Interviewer: The target is an EthD family reductase from Actinomycetes: MSKKILTVFTEPVSPEREAEFDKWYSETHVPDVTAIPGVLSVRRFKLPDAEATGAGLADGRRYLAIYELDVDDTRKLDEEMTARITDGRFSMSDALTMDPAPVTVYWDEIPLP

The starting minibinder is: MEKIKFSRMYVAYNAMRVKHEPEKMGKEMLKRLLRYFKRVAEYSDDPEQREAAKAAVEKIKELLKKFDQ

Folding the sequences together gives this model.
Amino acid sequence: MSKKILTVFTEPVSPEREAEFDKWYSETHVPDVTAIPGVLSVRRFKLPDAEATGAGLADGRRYLAIYELDVDDTRKLDEEMTARITDGRFSMSDALTMDPAPVTVYWDEIPLP
Amino acid sequence: MEKIKFSRMYVAYNAMRVKHEPEKMGKEMLKRLLRYFKRVAEYSDDPEQREAAKAAVEKIKELLKKFDQ
């Protein structure tokens, strides 16, 4: 098993629903994802307001979640997340926008000397 | 045009909602999903996603006509 991360860039559907999005993400979505074996931890980040270009705005995604992973094959993790979201084990929120769509990327660690 | 990766999880989730629960989505949500699937159909690096997205676009267009009638 090797150490990897998953980064997820997201945005709420509107400023009025941002608090709802943030609460759902931290209190429901994170626990759902971290319940999967091999997902070790998560840290969440938000762009400072002065840097925000998105938020009900074109192209911006101001929220970043970084999941720390210990998995052999990220494809299998991706399949498991897909299964859980489609069978209802993930409780999803309409406060998450698909315009712009979330961006998800898996990264391999480059060990430092 | 450079292709990009779309989340398998979110594509599957949104496709499921359009296919199985279309009556539970309002007009504005359908408009947003139409834009989403148009982008998947054009930019996804996964040919299966592109084909599934094209079908979703057509389904959503049909659903939206009912709101306009």
């Amino acid at each position: 098993m090797s150490k990897k991360i998953l980064t997820v860039f997201t945005e709420p559907v509107s400023p009025e629903r941002e608090a709802e999005f943030d609460k759902w993400y931290s209190e429901t979505h994170v626990p759902d994802v971290t319940a999967i074996p091999g997902v070790l931890s998560v840290r969440r980040f938000k762009l400072p307001d002065a840097e925000a270009t998105g938020a009900g705005l074109a192209d911006g995604r101001r929220y970043l979640a970084i999941y720390e992973l210990d998995v052999d094959d990220t494809r299998k993790l991706d399949e498991e997340m897909t299964a859980r979201i489609t069978d209802g084990r993930f409780s999803m929120s309409d406060a998450l926008t698909m315009d712009p769509a979330p961006v998800t990327v898996y990264w391999d660690e480059i060990p430092l000397p | 045009m450079e292709k990009i990766k779309f989340s398998r999880m979110y594509v599957a989730y949104n496709a499921m909602r359009v296919k199985h629960e279309p009556e539970k989505m309002g007009k504005e949500m359908l408009k947003r999903l139409l834009r989403y699937f148009k982008r998947v159909a054009e930019y996804s690096d996964d040919p299966e996603q592109r084909e599934a997205a094209k079908a979703a676009v057509e389904k959503i267009k049909e659903l939206l006509k009912k709101f306009d009638q």

Where do they meet?

Designer: The binder's first helix lies against the target's helical Met81, Thr82, Ile85 and Thr86, loop residues from Phe90 to Pro102, and Thr104 on a strand. Its second helix meets the same loop around Asp94, Met98 and Asp99. All structures and binding outcomes here are computed from models, not measured.

Interviewer: Call the best design so far the parent, with every mutation on the binder. What does Met1→Ser + Met16→Leu do?

Designer: Predicted affinity increases, and both carry forward. Position 1 has no lasting contact either way, while Leu16 rests on target Thr86 as methionine did. Binder Tyr10 picks up target Met92, and binder Arg39 loses its salt bridge to Asp99. Leucine's lower flexibility may help, but neither mutation is isolated.

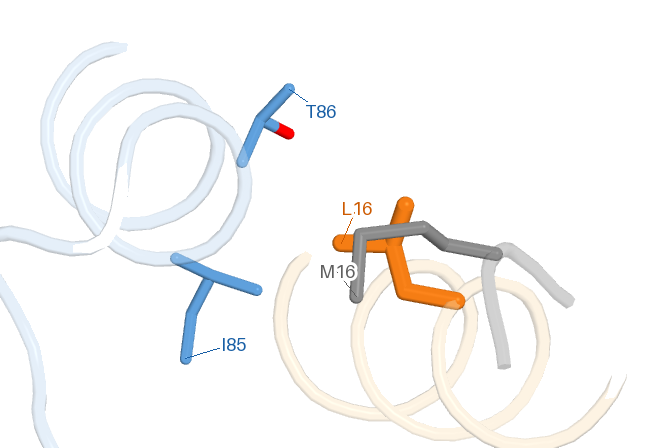
Met16→Leu beside target Ile85 and Thr86, with the old side chain gray, the new one orange and target residues blue. In every panel, a dashed line is a polar contact in that particular model; some don't hold up in repeat predictions, and the text doesn't count them.

Interviewer: Next is Ala12→Pro + Arg32→Lys.

Designer: It scores far below the parent, with no reliable docking. Binder Ala12 only grazed target Thr82 and Ile85, and Arg32 only grazed Val13. Proline within the first helix could break its backbone hydrogen bonding, though the lysine may contribute.

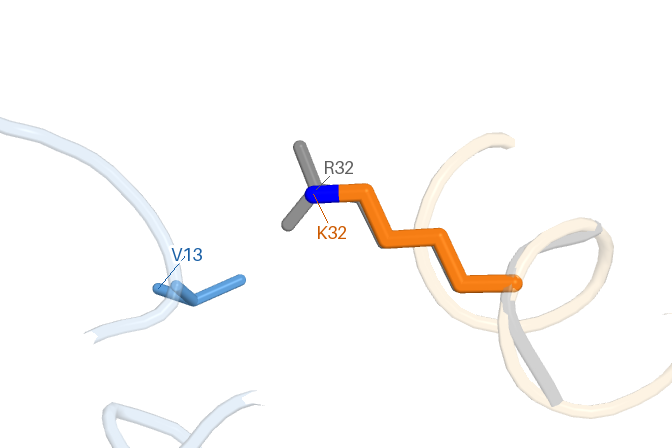
Arg32→Lys near target Val13.

Interviewer: And Lys5→Arg + Arg17→His?

Designer: Predicted affinity decreases sharply, and the binder's placement becomes uncertain. In the parent, Lys5 brushes target Asp78, and Arg17 brushes Asp94 and Met98. Histidine gives up reach and most of the positive charge near an aspartate, but such faint contacts explain little.

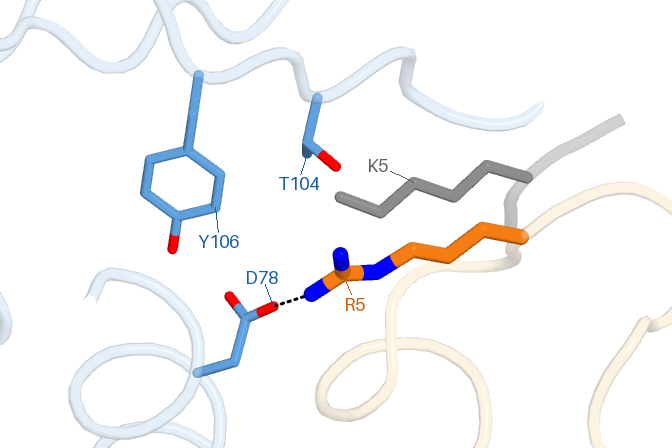
Lys5→Arg with target Asp78, Thr104 and Tyr106.

Interviewer: What about Leu16→Ile + Arg35→Phe?

Designer: This is expected to be a much weaker binder, without a dependable pose. Phenylalanine cannot replace binder Arg35's salt bridge to target Asp99. Isoleucine, branched close to the backbone, may also suit the helix beside target Thr86 less well than leucine.

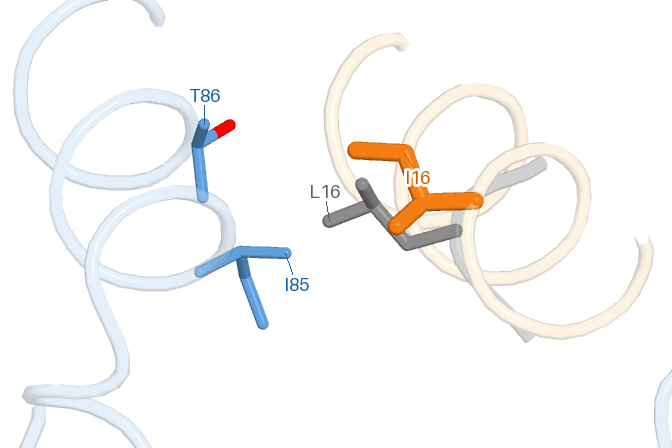
Leu16→Ile, laid onto the parent's pose, with target Ile85 and Thr86.

Interviewer: How does Asn14→His fare alone?

Designer: It is predicted to be very harmful. Binder Asn14 lay against target Met98, and with histidine no trustworthy complex emerges. I infer that there is little room for a ring there.

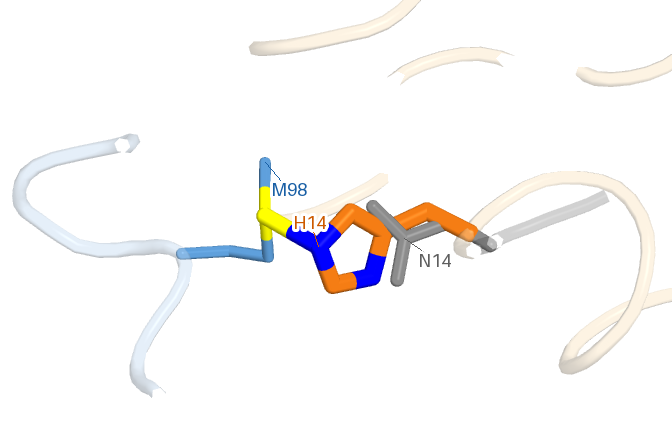
Asn14→His beside target Met98.

Interviewer: What happens with Arg8→Lys + Arg17→His?

Designer: The pair scores well below the parent. Binder Arg8 touched target Asp78 while sitting near the like-charged Arg75; lysine contacts Thr82 instead. His17 loses arginine's light touch on Asp94 and Met98. Both rounds containing His17 go badly, which casts suspicion on it without isolating it.

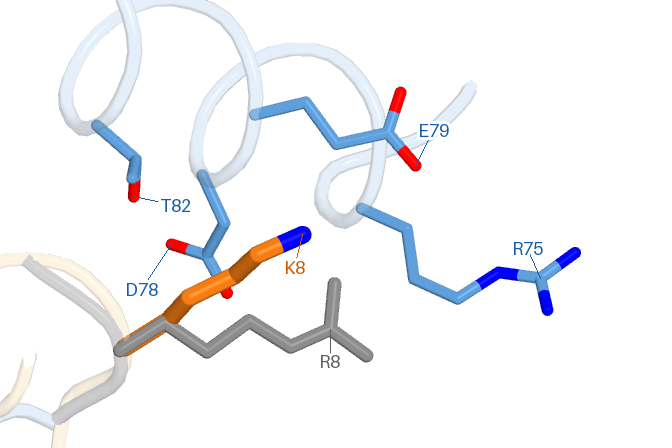
Arg8→Lys among target Arg75, Asp78, Glu79 and Thr82.

Interviewer: Then Arg8→Pro + Asn14→Gly?

Designer: That is expected to be a stronger binder, and it becomes the parent. Pro8 keeps the contact with target Asp78 without putting a positive charge near Arg75, and proline is generally comfortable at the start of a helix. Gly14 lets go of target Met98.

Elsewhere, binder Met9 gains a backbone hydrogen bond with target Thr82, Met29 reaches Val13, and Arg32 meets Asp99. Binder Tyr10 leaves Met92, and Leu16 leaves Thr86. Less repulsion and less bulk may let the helix settle differently, but the credit can't be divided.

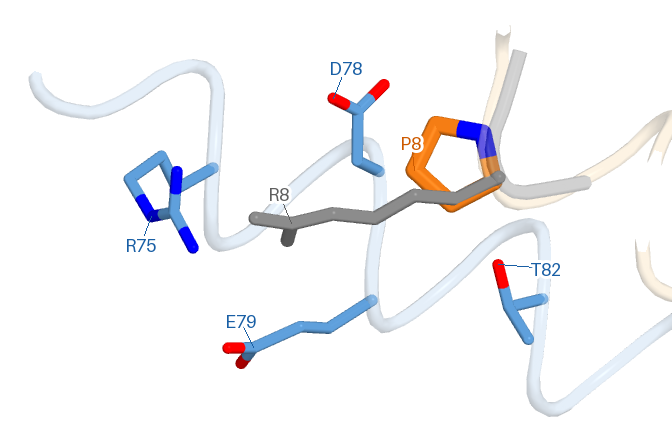
Arg8→Pro among target Arg75, Asp78, Glu79 and Thr82.

Interviewer: What comes of Tyr10→Met + Arg32→Leu?

Designer: A steep decrease in predicted affinity, and no convincing pose. Binder Tyr10 spanned target Leu96, Met98, Pro102 and Thr104, a largely nonpolar surface that a broad ring probably covers better than methionine. Leucine also cannot supply Arg32's hydrogen bond to the target Val13 backbone, or its charge beside Asp99.

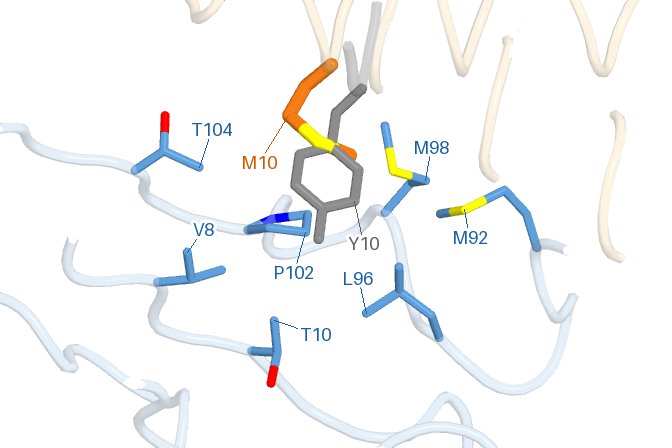
Tyr10→Met with target Val8, Thr10, Met92, Leu96, Met98, Pro102 and Thr104.

Interviewer: And Tyr10→Val + Tyr13→Gln?

Designer: This scores far below the parent. Val10 keeps target Met98 and Pro102 but no longer reaches Leu96 or Thr104. Gln13 keeps Met92, losing tyrosine's contacts with Ile85 and Met98 and its hydrogen bond to the Ser93 backbone. Binder Met9 also loses Phe90 and its bond to Thr82. New hydrogen bonds from binder Ser7 to Thr104 and Arg17 to the Ser93 backbone apparently cannot make up for the missing rings.

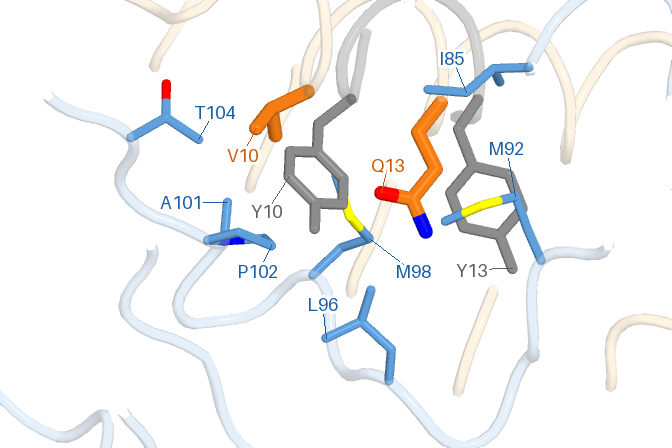
Tyr10→Val + Tyr13→Gln with target Ile85, Met92, Leu96, Met98, Ala101, Pro102 and Thr104.

Interviewer: What about Met29→Glu + Phe67→Leu?

Designer: Together they are predicted to be helpful, and both are kept. The contacts don't explain why. Binder Met29 lay against target Val13 and Asp94, whereas Glu29 puts a negative charge near that aspartate, and binder Leu16 loses its contact with Ile85. Position 67, in the third helix, stays off the target.

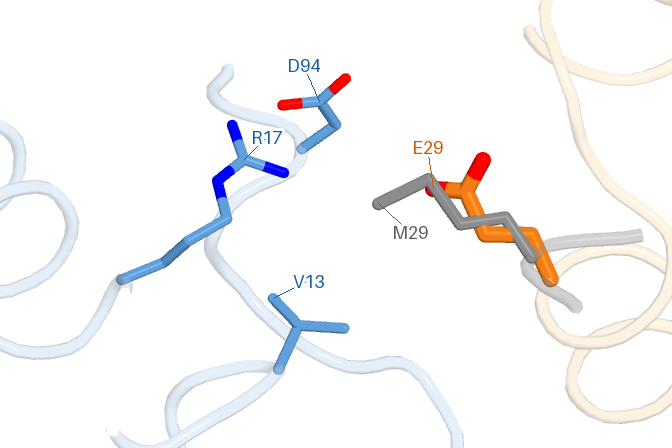
Met29→Glu near target Val13, Arg17 and Asp94.

Interviewer: How does Pro8→Thr + Tyr10→Asp do?

Designer: It is expected to be a far weaker binder, and its position is unresolved. Threonine replaces the proline beside target Asp78, while aspartate puts a short, charged group where tyrosine covered Leu96, Met98, Pro102 and Thr104. Burying that charge would be costly, so I suspect position 10, though it hasn't changed alone.

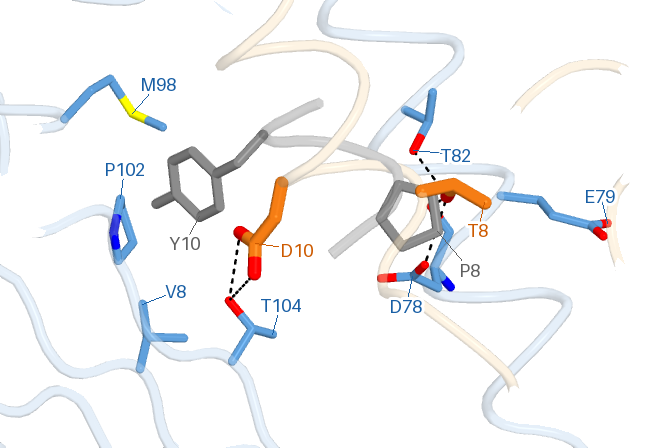
Pro8→Thr + Tyr10→Asp with target Val8, Asp78, Glu79, Thr82, Met98, Pro102 and Thr104.

Interviewer: And Tyr13→Trp?

Designer: Predicted affinity increases, making this the new parent. Tryptophan retains target Ile85, Met92 and Met98 and adds packing against Ser93, Asp94 and Leu96. Binder Leu16 regains Ile85 too. Tyrosine's hydrogen bond to the Ser93 backbone disappears, which suggests that filling this space with a larger ring is worth more than that bond.

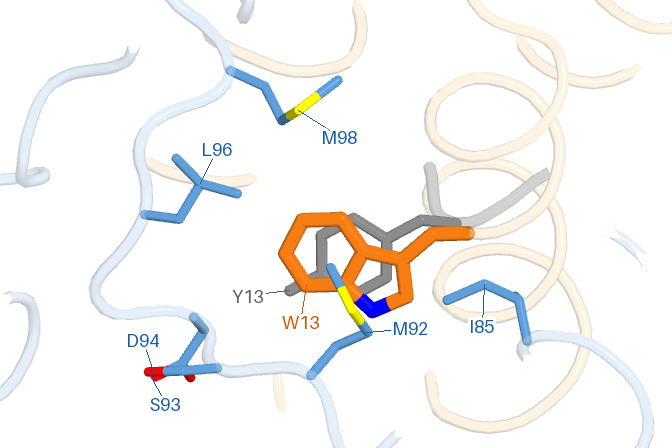
Tyr13→Trp with target Ile85, Met92, Ser93, Asp94, Leu96 and Met98.

Interviewer: What does Met9→Trp do?

Designer: It scores below the parent. Binder Met9 touched target Met81, Ile85 and Phe90, with a backbone hydrogen bond to Thr82. Tryptophan still touches Met81, Thr82 and Ile85 and spreads to Leu6, Asp78 and Thr104, but loses Phe90 and that bond. A slim, flexible chain seems to fit here better, despite touching less of the target.

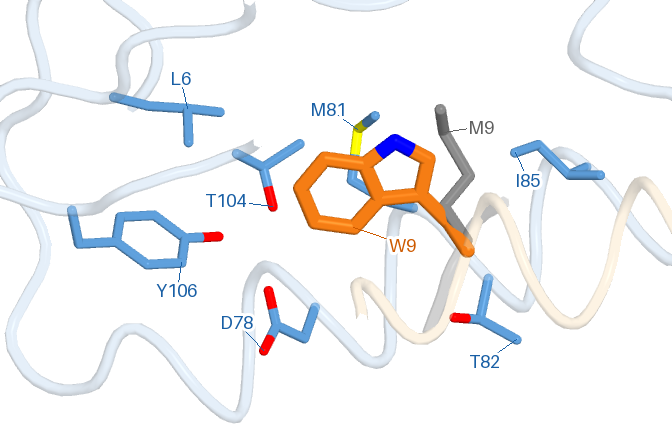
Met9→Trp with target Leu6, Asp78, Met81, Thr82, Ile85, Thr104 and Tyr106.

Interviewer: And Met9→Trp + Trp13→Tyr?

Designer: The combination is predicted to be strongly harmful. Trp9 hydrogen bonds to target Asp78 but again lacks Phe90 and the bond to Thr82. Tyr13 recovers its bond to the Ser93 backbone while giving up Asp94, Leu96 and Met98. The drop exceeds that of Met9→Trp alone, further supporting tryptophan at position 13.

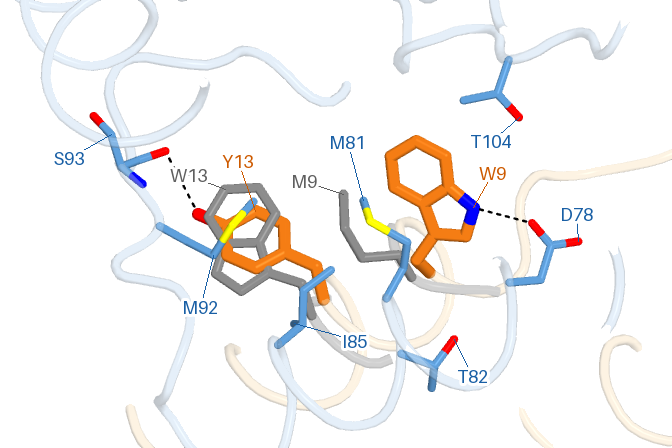
Met9→Trp + Trp13→Tyr with target Asp78, Met81, Thr82, Ile85, Met92, Ser93 and Thr104.

Interviewer: What of Lys3→Arg + Ser7→Ala?

Designer: They are predicted to be harmless, scoring about level with the parent, which stays. Binder position 3 remains away from the target, and Ala7 touches target Thr104 just as serine did. The hydroxyl appears dispensable.

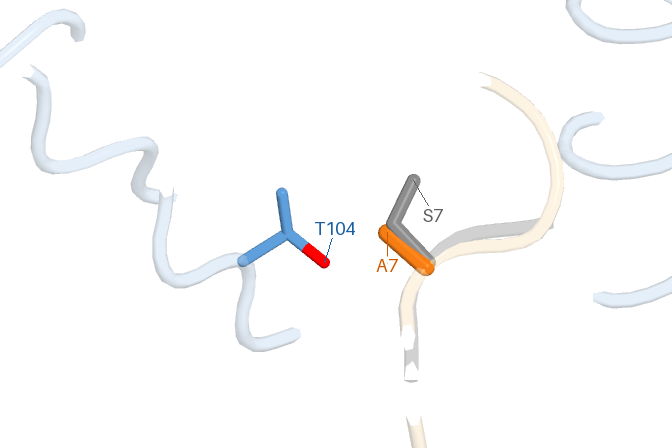
Ser7→Ala beside target Thr104.

Interviewer: How about Met9→Gln + Trp13→Tyr?

Designer: Predicted affinity decreases greatly. Gln9 preserves target Met81, Ile85 and the backbone bond to Thr82, but loses Phe90; a polar amide probably suits those greasy neighbours poorly. Tyr13 again bonds to Ser93 while covering less of the loop. Binder Tyr10 loses Met98, though Ser7 gains a hydrogen bond to Thr104. Reverting position 13 likely accounts for some of the drop.

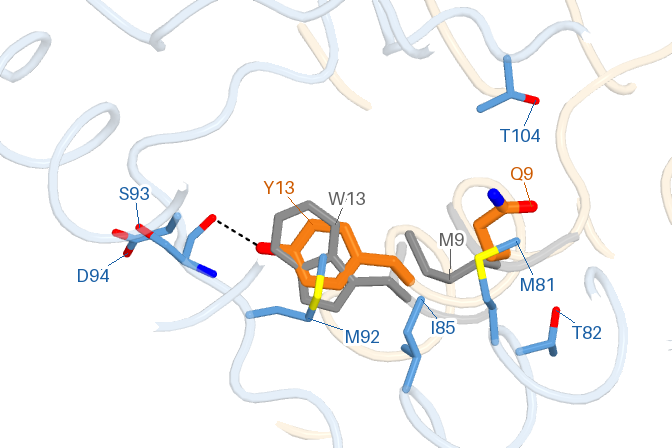
Met9→Gln + Trp13→Tyr with target Met81, Thr82, Ile85, Met92, Ser93, Asp94 and Thr104.

Interviewer: And Arg32→Tyr + Arg35→Lys?

Designer: This scores far below the parent. Tyr32 extends arginine's contact with target Asp99 to Met98 and Pro100, and hydrogen bonds to the Ala101 backbone. Lys35, however, makes no lasting contact, so the salt bridge to Asp99 is gone. Arginine's reach and forked tip may matter as well as its charge, but the tyrosine could share the blame.

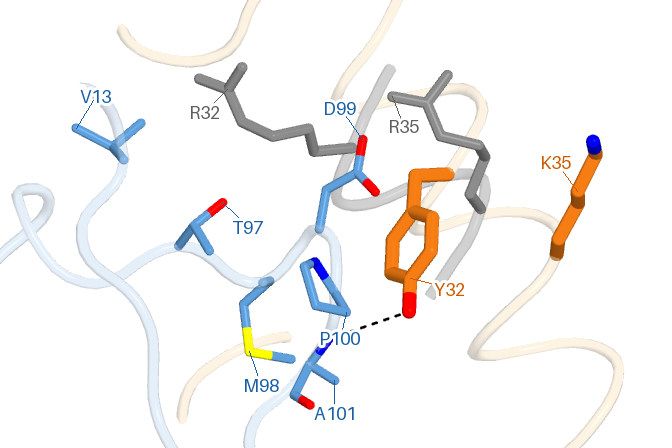
Arg32→Tyr + Arg35→Lys with target Val13, Thr97, Met98, Asp99, Pro100 and Ala101.

Interviewer: Which design comes out best overall?

Designer: The one carrying Met1→Ser + Arg8→Pro + Tyr13→Trp + Asn14→Gly + Met16→Leu + Met29→Glu + Phe67→Leu. It is expected to be a much stronger binder than the start, with a confidently modelled interface. Its sequence is: SEKIKFSPMYVAWGALRVKHEPEKMGKEELKRLLRYFKRVAEYSDDPEQREAAKAAVEKIKELLKKLDQ

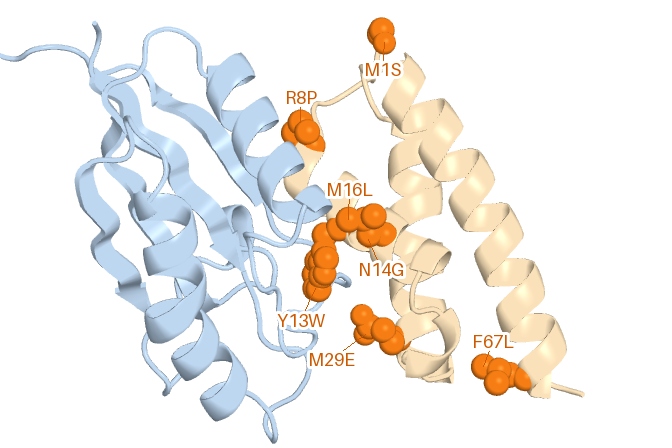
The final complex, target pale blue and binder pale orange, with side chains that differ from the start as orange spheres.

Interviewer: So what does this target want from a binder?

Designer: The predictions favor a hydrophobic face on the first helix: flexible Met9 against target Met81, Ile85 and Phe90, aromatic Tyr10 across Leu96, Met98, Pro102 and Thr104, and large Trp13 between Ile85 and the loop from Met92 to Met98. Around these, they favor binder Pro8, Gly14 and Leu16, although each arrived with another mutation.

On the second helix, binder Leu33 and Tyr36 cover target Met98 but were never varied. Arg32 and Arg35 attend to target Asp99, and every design replacing either scores far lower, always with another mutation present.

The clearest things to avoid are tryptophan at binder position 9 and histidine at 14. Paired mutations also argue against glutamine at 9, losing the rings at 10 or 13, proline at 12, histidine at 17, and breaking the salt bridge from binder Arg35 to target Asp99.